Minibinder design against a Halopseudomonas xinjiangensis peptidase

Target sequence, possibly one domain of the peptidase: MRCALLGALFCWPAFTYAGRDIGQDEALRLVEQGTIESLNVLIADALERFPGRFLQAELELDDGRYIYEIEIVTQERRVMELEYDAATRELLDVDEDD

Starting binder, 78 residues: SEEEVLDTLVEKIKEISEELAEKLKELAKKAMEEGSPELVNQAMKVLAELREKAEKDGKKIDGKVFFNLHMFIAALAQ

The site spans target helices carrying Gln24, Ala27, Leu28, Leu39, Asn40 and Ile43, and a strand running from Arg53 to Leu59. The binder's fourth helix lies across both, its first helix meets the strand, and its third reaches Gln24. All structures and binding outcomes here come from prediction, with nothing measured. Mutations are always in the binder, and each design is compared with the baseline, the best design up to that point.

A quick look at phenylalanine 67 to aspartate suggests a large loss of predicted binding. The ring lies against the target's Gly23, Gln24, Ala27, Glu58 and Leu59, whereas the mutant has no reliable placement. Aspartate probably fills too little of this space and brings a negative charge near Glu58. The baseline stays.

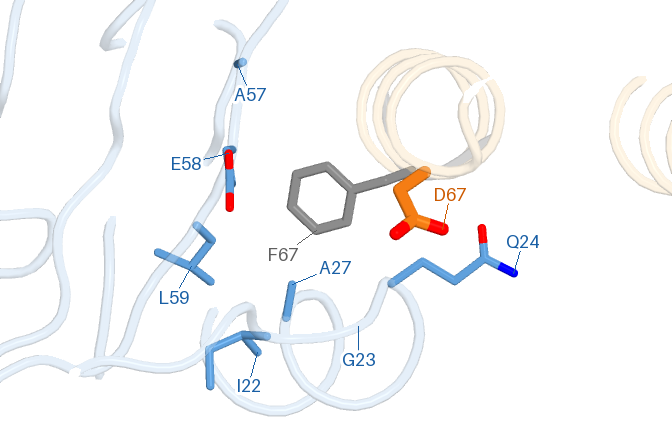
Phenylalanine 67 to aspartate near the target's Gln24, Ala27, Glu58 and Leu59, with the old side chain gray, the new one orange and target residues blue. Each close-up shows one of several predicted models, with close polar atoms joined by dashes; a bond that most other predictions lack is treated as absent in the text.

Arginine 51 to glutamine is evaluated next, and the predicted effect is neutral. The hydrogen bond to the target's Gln24 fades to a marginal contact, and the binder's Phe67 loses touch with Leu59. That bond appears dispensable, but the baseline keeps arginine.

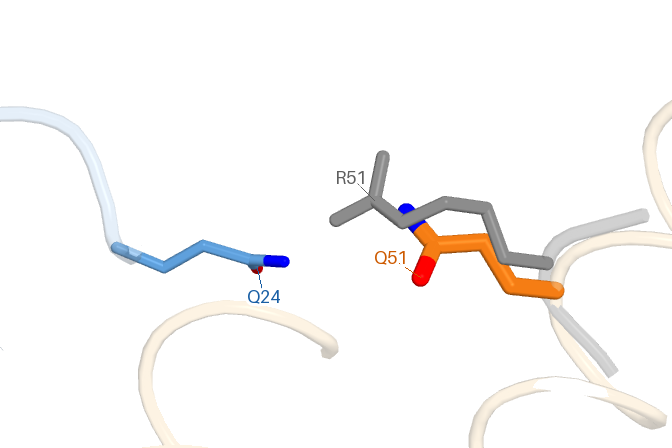
Arginine 51 to glutamine beside the target's Gln24.

With glutamate 2 to methionine, predicted binding improves. Glutamate only grazes the target's Asn40, while methionine rests against Asn40, Ile43 and Ala44. A flexible, nonpolar chain seems to suit this partly hydrophobic helix face. This design becomes the baseline.

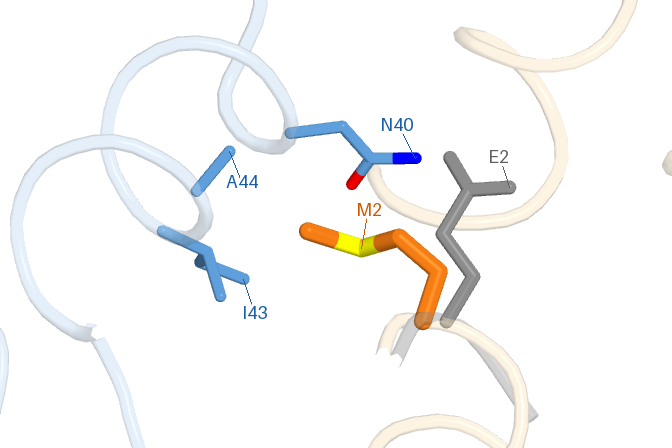
Glutamate 2 to methionine near the target's Asn40, Ile43 and Ala44.

Threonine 8 to arginine seems, in the model, to hurt binding badly. Threonine sits at the edge of the target's Arg53 and Phe54, and the mutant finds no convincing pose. Crowding or repulsion from Arg53 could be responsible. The mutation is dropped.

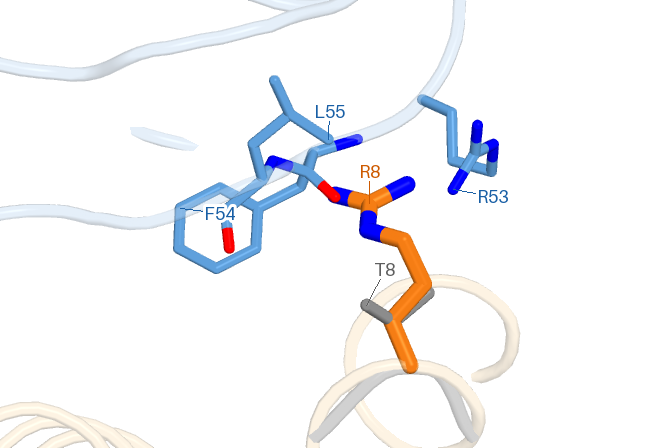
Threonine 8 to arginine, overlaid on the earlier pose, near the target's Arg53, Phe54 and Leu55.

For phenylalanine 72 to leucine, the computed call is neutral. Leucine loses a backbone hydrogen bond to the target's Asn40 but keeps touching it and adds Leu39 and Ile43. Elsewhere, the binder gains contacts with Arg53 and Phe54, while its first helix lets go of Ile43 and Ala44. Gains and losses may cancel, and the baseline stands.

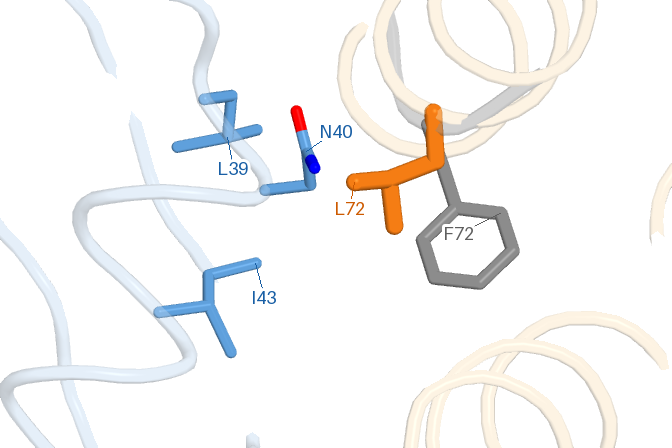
Phenylalanine 72 to leucine near the target's Leu39, Asn40 and Ile43.

With methionine 2 to isoleucine, predicted binding weakens. Contacts with the target's Ile43 and Ala44 disappear, and Asn40 is only brushed. Isoleucine is hydrophobic too, but shorter and branched, so reach probably matters. Methionine stays.

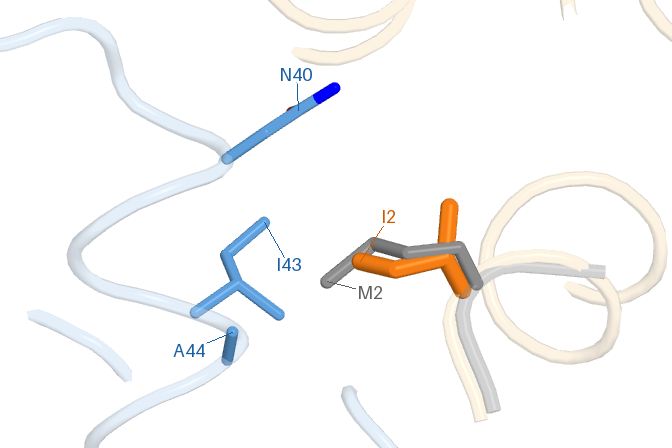
Methionine 2 to isoleucine near the target's Asn40, Ile43 and Ala44.

Together, histidine 70 to leucine, methionine 71 to isoleucine and phenylalanine 72 to tyrosine look very damaging to modelled binding. The original residues cover the target's Gln24, Ala27, Leu28, Leu39 and Asn40, and no dependable pose remains. Branching at 71 might spoil the methionine's fit, but blame cannot be assigned. None is kept.

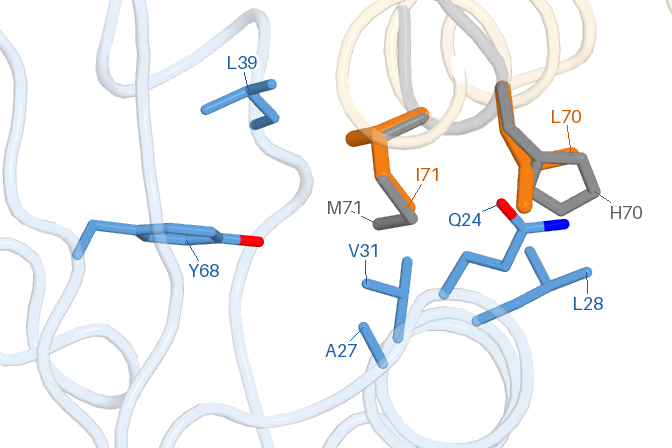
Methionine 71 to isoleucine and histidine 70 to leucine, overlaid on the earlier pose, near the target's Gln24, Ala27, Leu28 and Leu39.

Leucine 9 to phenylalanine, arginine 51 to lysine and glutamine 78 to leucine are evaluated together, and the prediction is strongly unfavorable. Position 9 still meets the target's Phe54, position 78 still skims Val31 and Ser38, and the hydrogen bond from 51 to Gln24 goes. Glutamine lost that bond harmlessly, so the contacts leave the drop unexplained. The baseline is unchanged.

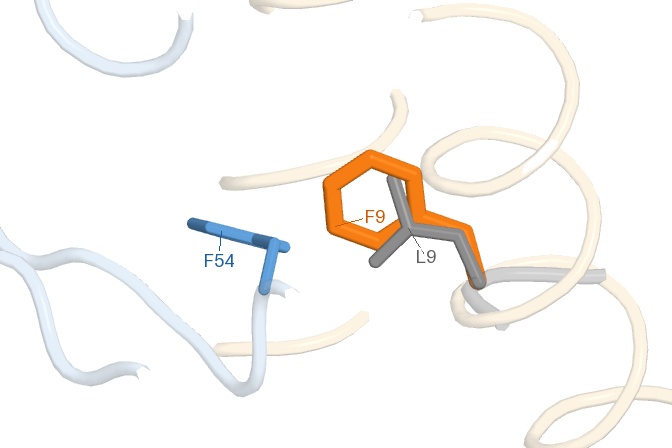
Leucine 9 to phenylalanine beside the target's Phe54.

With phenylalanine 72 to glutamine, predicted binding weakens sharply. Glutamine hydrogen-bonds to the target's Asn40 but gives up the ring's packing. The binder's Ala74 gains Leu28, while its first helix loses Ile43 and Ala44. Leucine caused those same first-helix losses and was tolerated, which suggests position 72 needs nonpolar bulk. Phenylalanine remains.

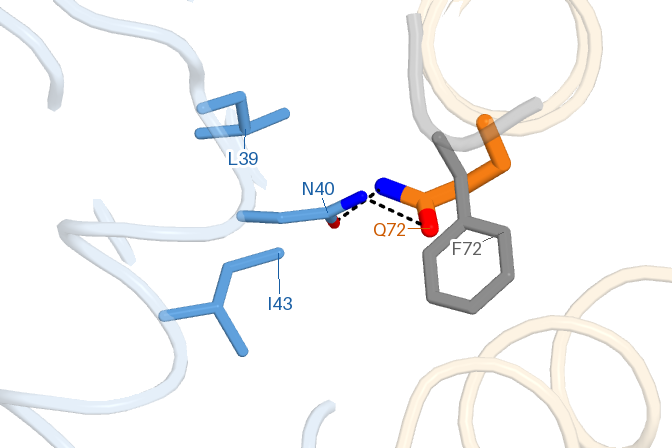
Phenylalanine 72 to glutamine near the target's Leu39, Asn40 and Ile43.

Phenylalanine 66 to glutamine, phenylalanine 72 to asparagine and alanine 75 to lysine jointly seem to hurt modelled binding severely. Phe66 hardly reaches the target's Gln24, the other two sit against Asn40, and the mutant cannot be placed with confidence. Another polar residue at 72 is a plausible cause, though it is not isolated. All are discarded.

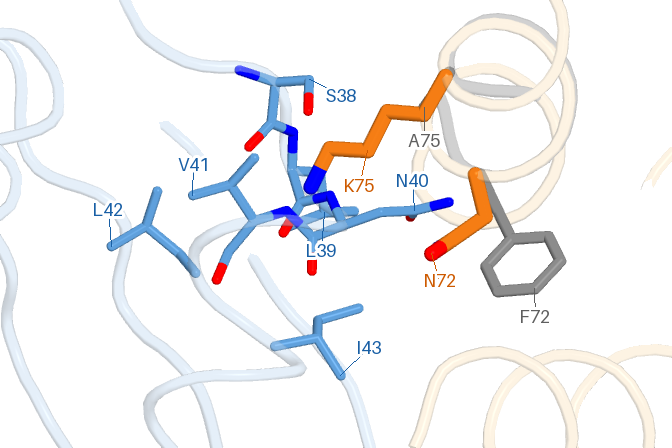
Alanine 75 to lysine and phenylalanine 72 to asparagine, overlaid on the earlier pose, near the target's Leu39, Asn40 and Ile43.

For valine 5 to alanine, histidine 70 to phenylalanine and alanine 75 to methionine, the computed verdict is strongly unfavorable. In the baseline these touch the target's Ile43 and Phe54, Gln24, and Asn40, respectively. The mutant's pose is uncertain, and any of the changes in size could contribute. The baseline holds.

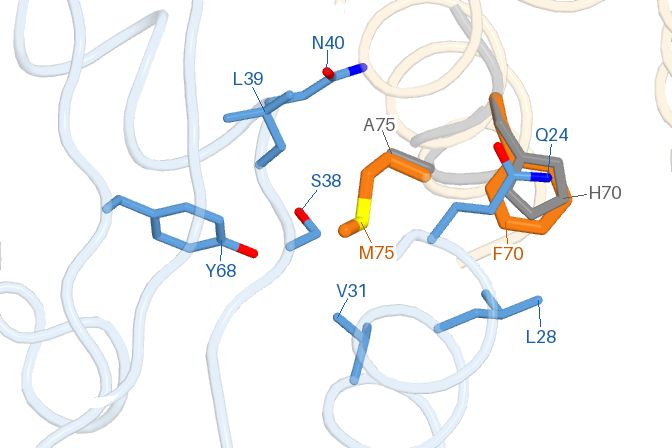
Alanine 75 to methionine and histidine 70 to phenylalanine, overlaid on the earlier pose, near the target's Gln24, Leu28 and Asn40.

With histidine 70 to phenylalanine alone, predicted binding improves. The larger, nonpolar ring keeps the target's Gln24 and adds Leu28, apparently outweighing the binder's lost contact between Met2 and Ala44. This becomes the baseline. The preceding loss therefore probably involves position 5, position 75 or the combination.

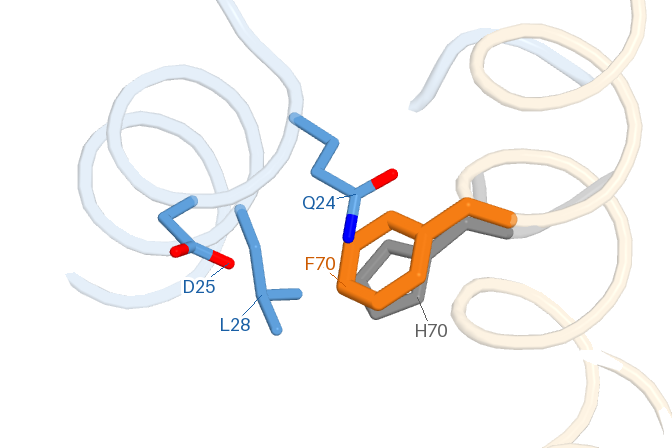
Histidine 70 to phenylalanine near the target's Gln24, Asp25 and Leu28.

Arginine 51 to alanine appears to hurt predicted binding greatly. Position 51 leaves the target's Gln24 for Pro13 and Phe15, and nearby binder residues meet Phe10 and Trp12, indicating a different pose. Since glutamine was tolerated, the missing hydrogen bond is an insufficient explanation. Alanine may instead expose a nonpolar patch that attracts this hydrophobic stretch. Arginine stays.

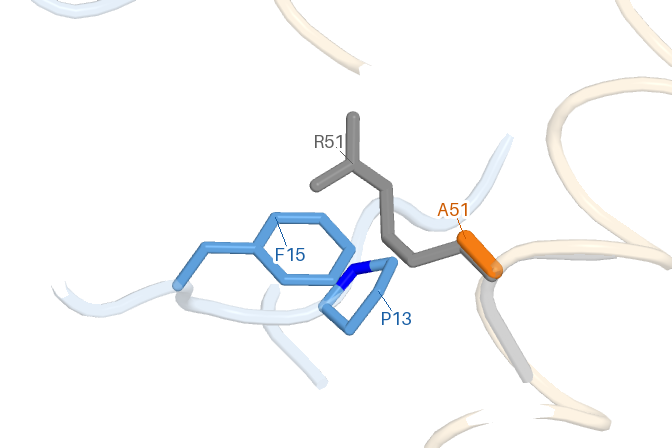
Arginine 51 to alanine, with the old binder overlaid on the new pose, near the target's Pro13 and Phe15.

Lysine 12 to leucine is assessed, and the predicted effect is unfavorable. Lysine donates a hydrogen bond to the backbone of the target's Leu55, which a leucine side chain cannot do. Leucine makes no lasting contact, and the binder's Phe67 loses Leu59. The strand edge seems to want a donor, and the mutation is dropped.

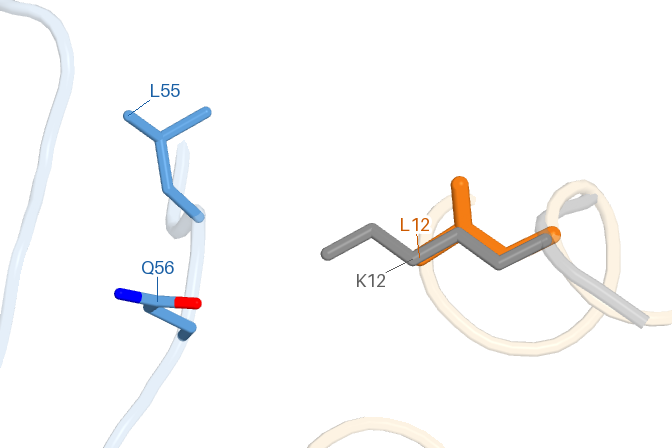
Lysine 12 to leucine near the target's Leu55 and Gln56.

With methionine 44 to lysine, modelled binding holds steady. Methionine has no consistent target contact and lysine only brushes the target's Leu28, so little changes at the interface. The baseline stays.

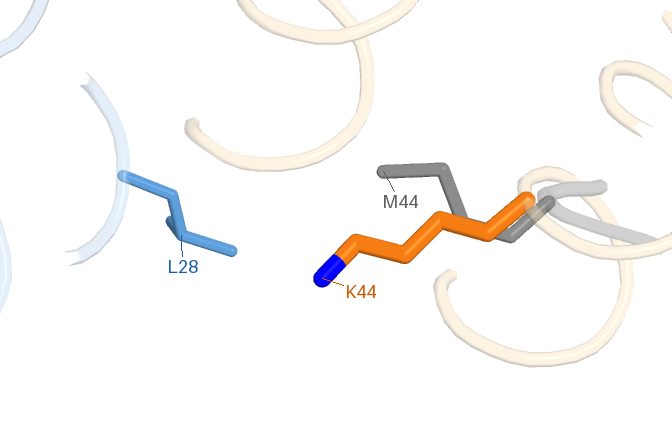
Methionine 44 to lysine near the target's Leu28.

Glutamate 15 to phenylalanine seems neutral for predicted binding. Neither residue keeps contact with the target, so the added ring has no partner there. It is not carried forward.

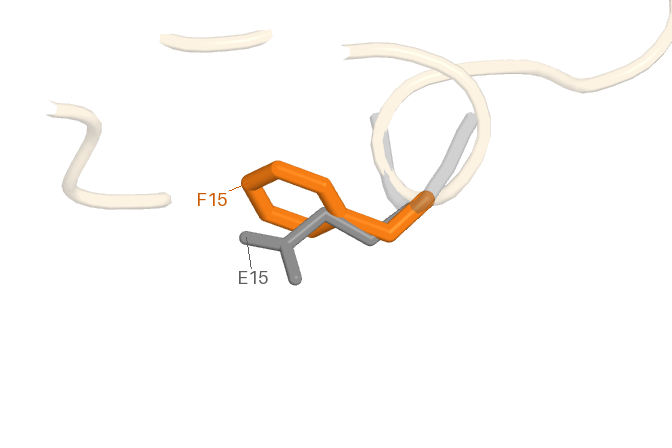
Glutamate 15 to phenylalanine, with no target residue close enough to draw.

Lysine 12 to arginine, asparagine 68 to serine and phenylalanine 72 to isoleucine are evaluated together, and the prediction is favorable. Arginine keeps the bond to the target's Leu55 backbone and adds one to Gln56. Serine retains the bond to the Ala57 backbone and packs against Phe54 instead of Ala57. Isoleucine trades Asn40 for Ile43. Elsewhere, the binder's Asp62 bonds to Gln56, its Lys64 gains Ala57 and a salt bridge to Glu71, and its Ala75 loses Asn40. A richer polar network along the strand may explain the gain, but no single mutation can be credited. All three enter the baseline.

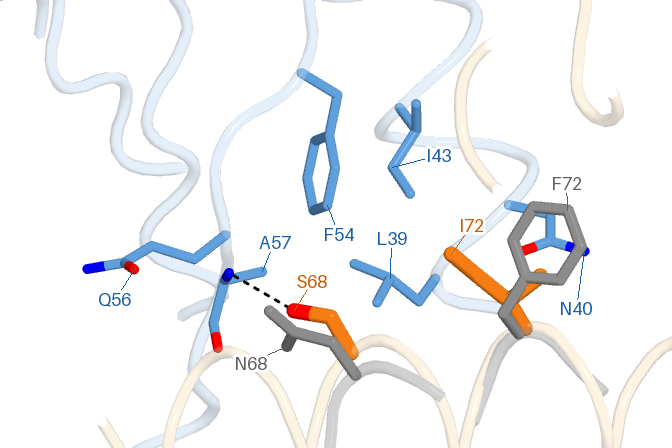
Asparagine 68 to serine and phenylalanine 72 to isoleucine near the target's Asn40, Ile43, Phe54 and Ala57.

This is the best design overall, with a confidently modelled interface and far better predicted binding than the start. It carries Met2, Arg12, Ser68, Phe70 and Ile72: SMEEVLDTLVERIKEISEELAEKLKELAKKAMEEGSPELVNQAMKVLAELREKAEKDGKKIDGKVFFSLFMIIAALAQ

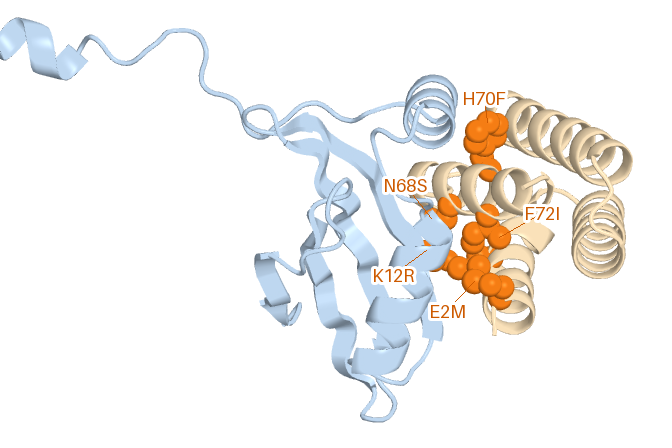
The final complex, with the target pale blue, the binder pale orange and side chains that differ from the start as orange spheres.

The predictions favor a hydrophobic face on the binder's fourth helix. Phe67 lies between the target's Ala27 and Leu59, Phe70 covers Gln24 and Leu28, Met71 meets Ala27, Leu28 and Leu39, and a nonpolar residue at 72 faces Ile43. On the first helix, they favor long, flexible methionine at 2. Val5 and Leu9 cover the target's Phe54, though neither was varied alone.

Along the target's strand, the favored design adds polar partners: a long donor at binder position 12 for the Leu55 backbone, a small polar residue at 68 for the Ala57 backbone, Asp62 for Gln56, and Lys64 for Glu58 and Glu71. Binder position 51 accepts arginine or glutamine, while the substitutions at 15 and 44 make little difference. The predictions argue against aspartate at 67, polar amides at 72, arginine at 8, alanine at 51, leucine at 12 and isoleucine at 2.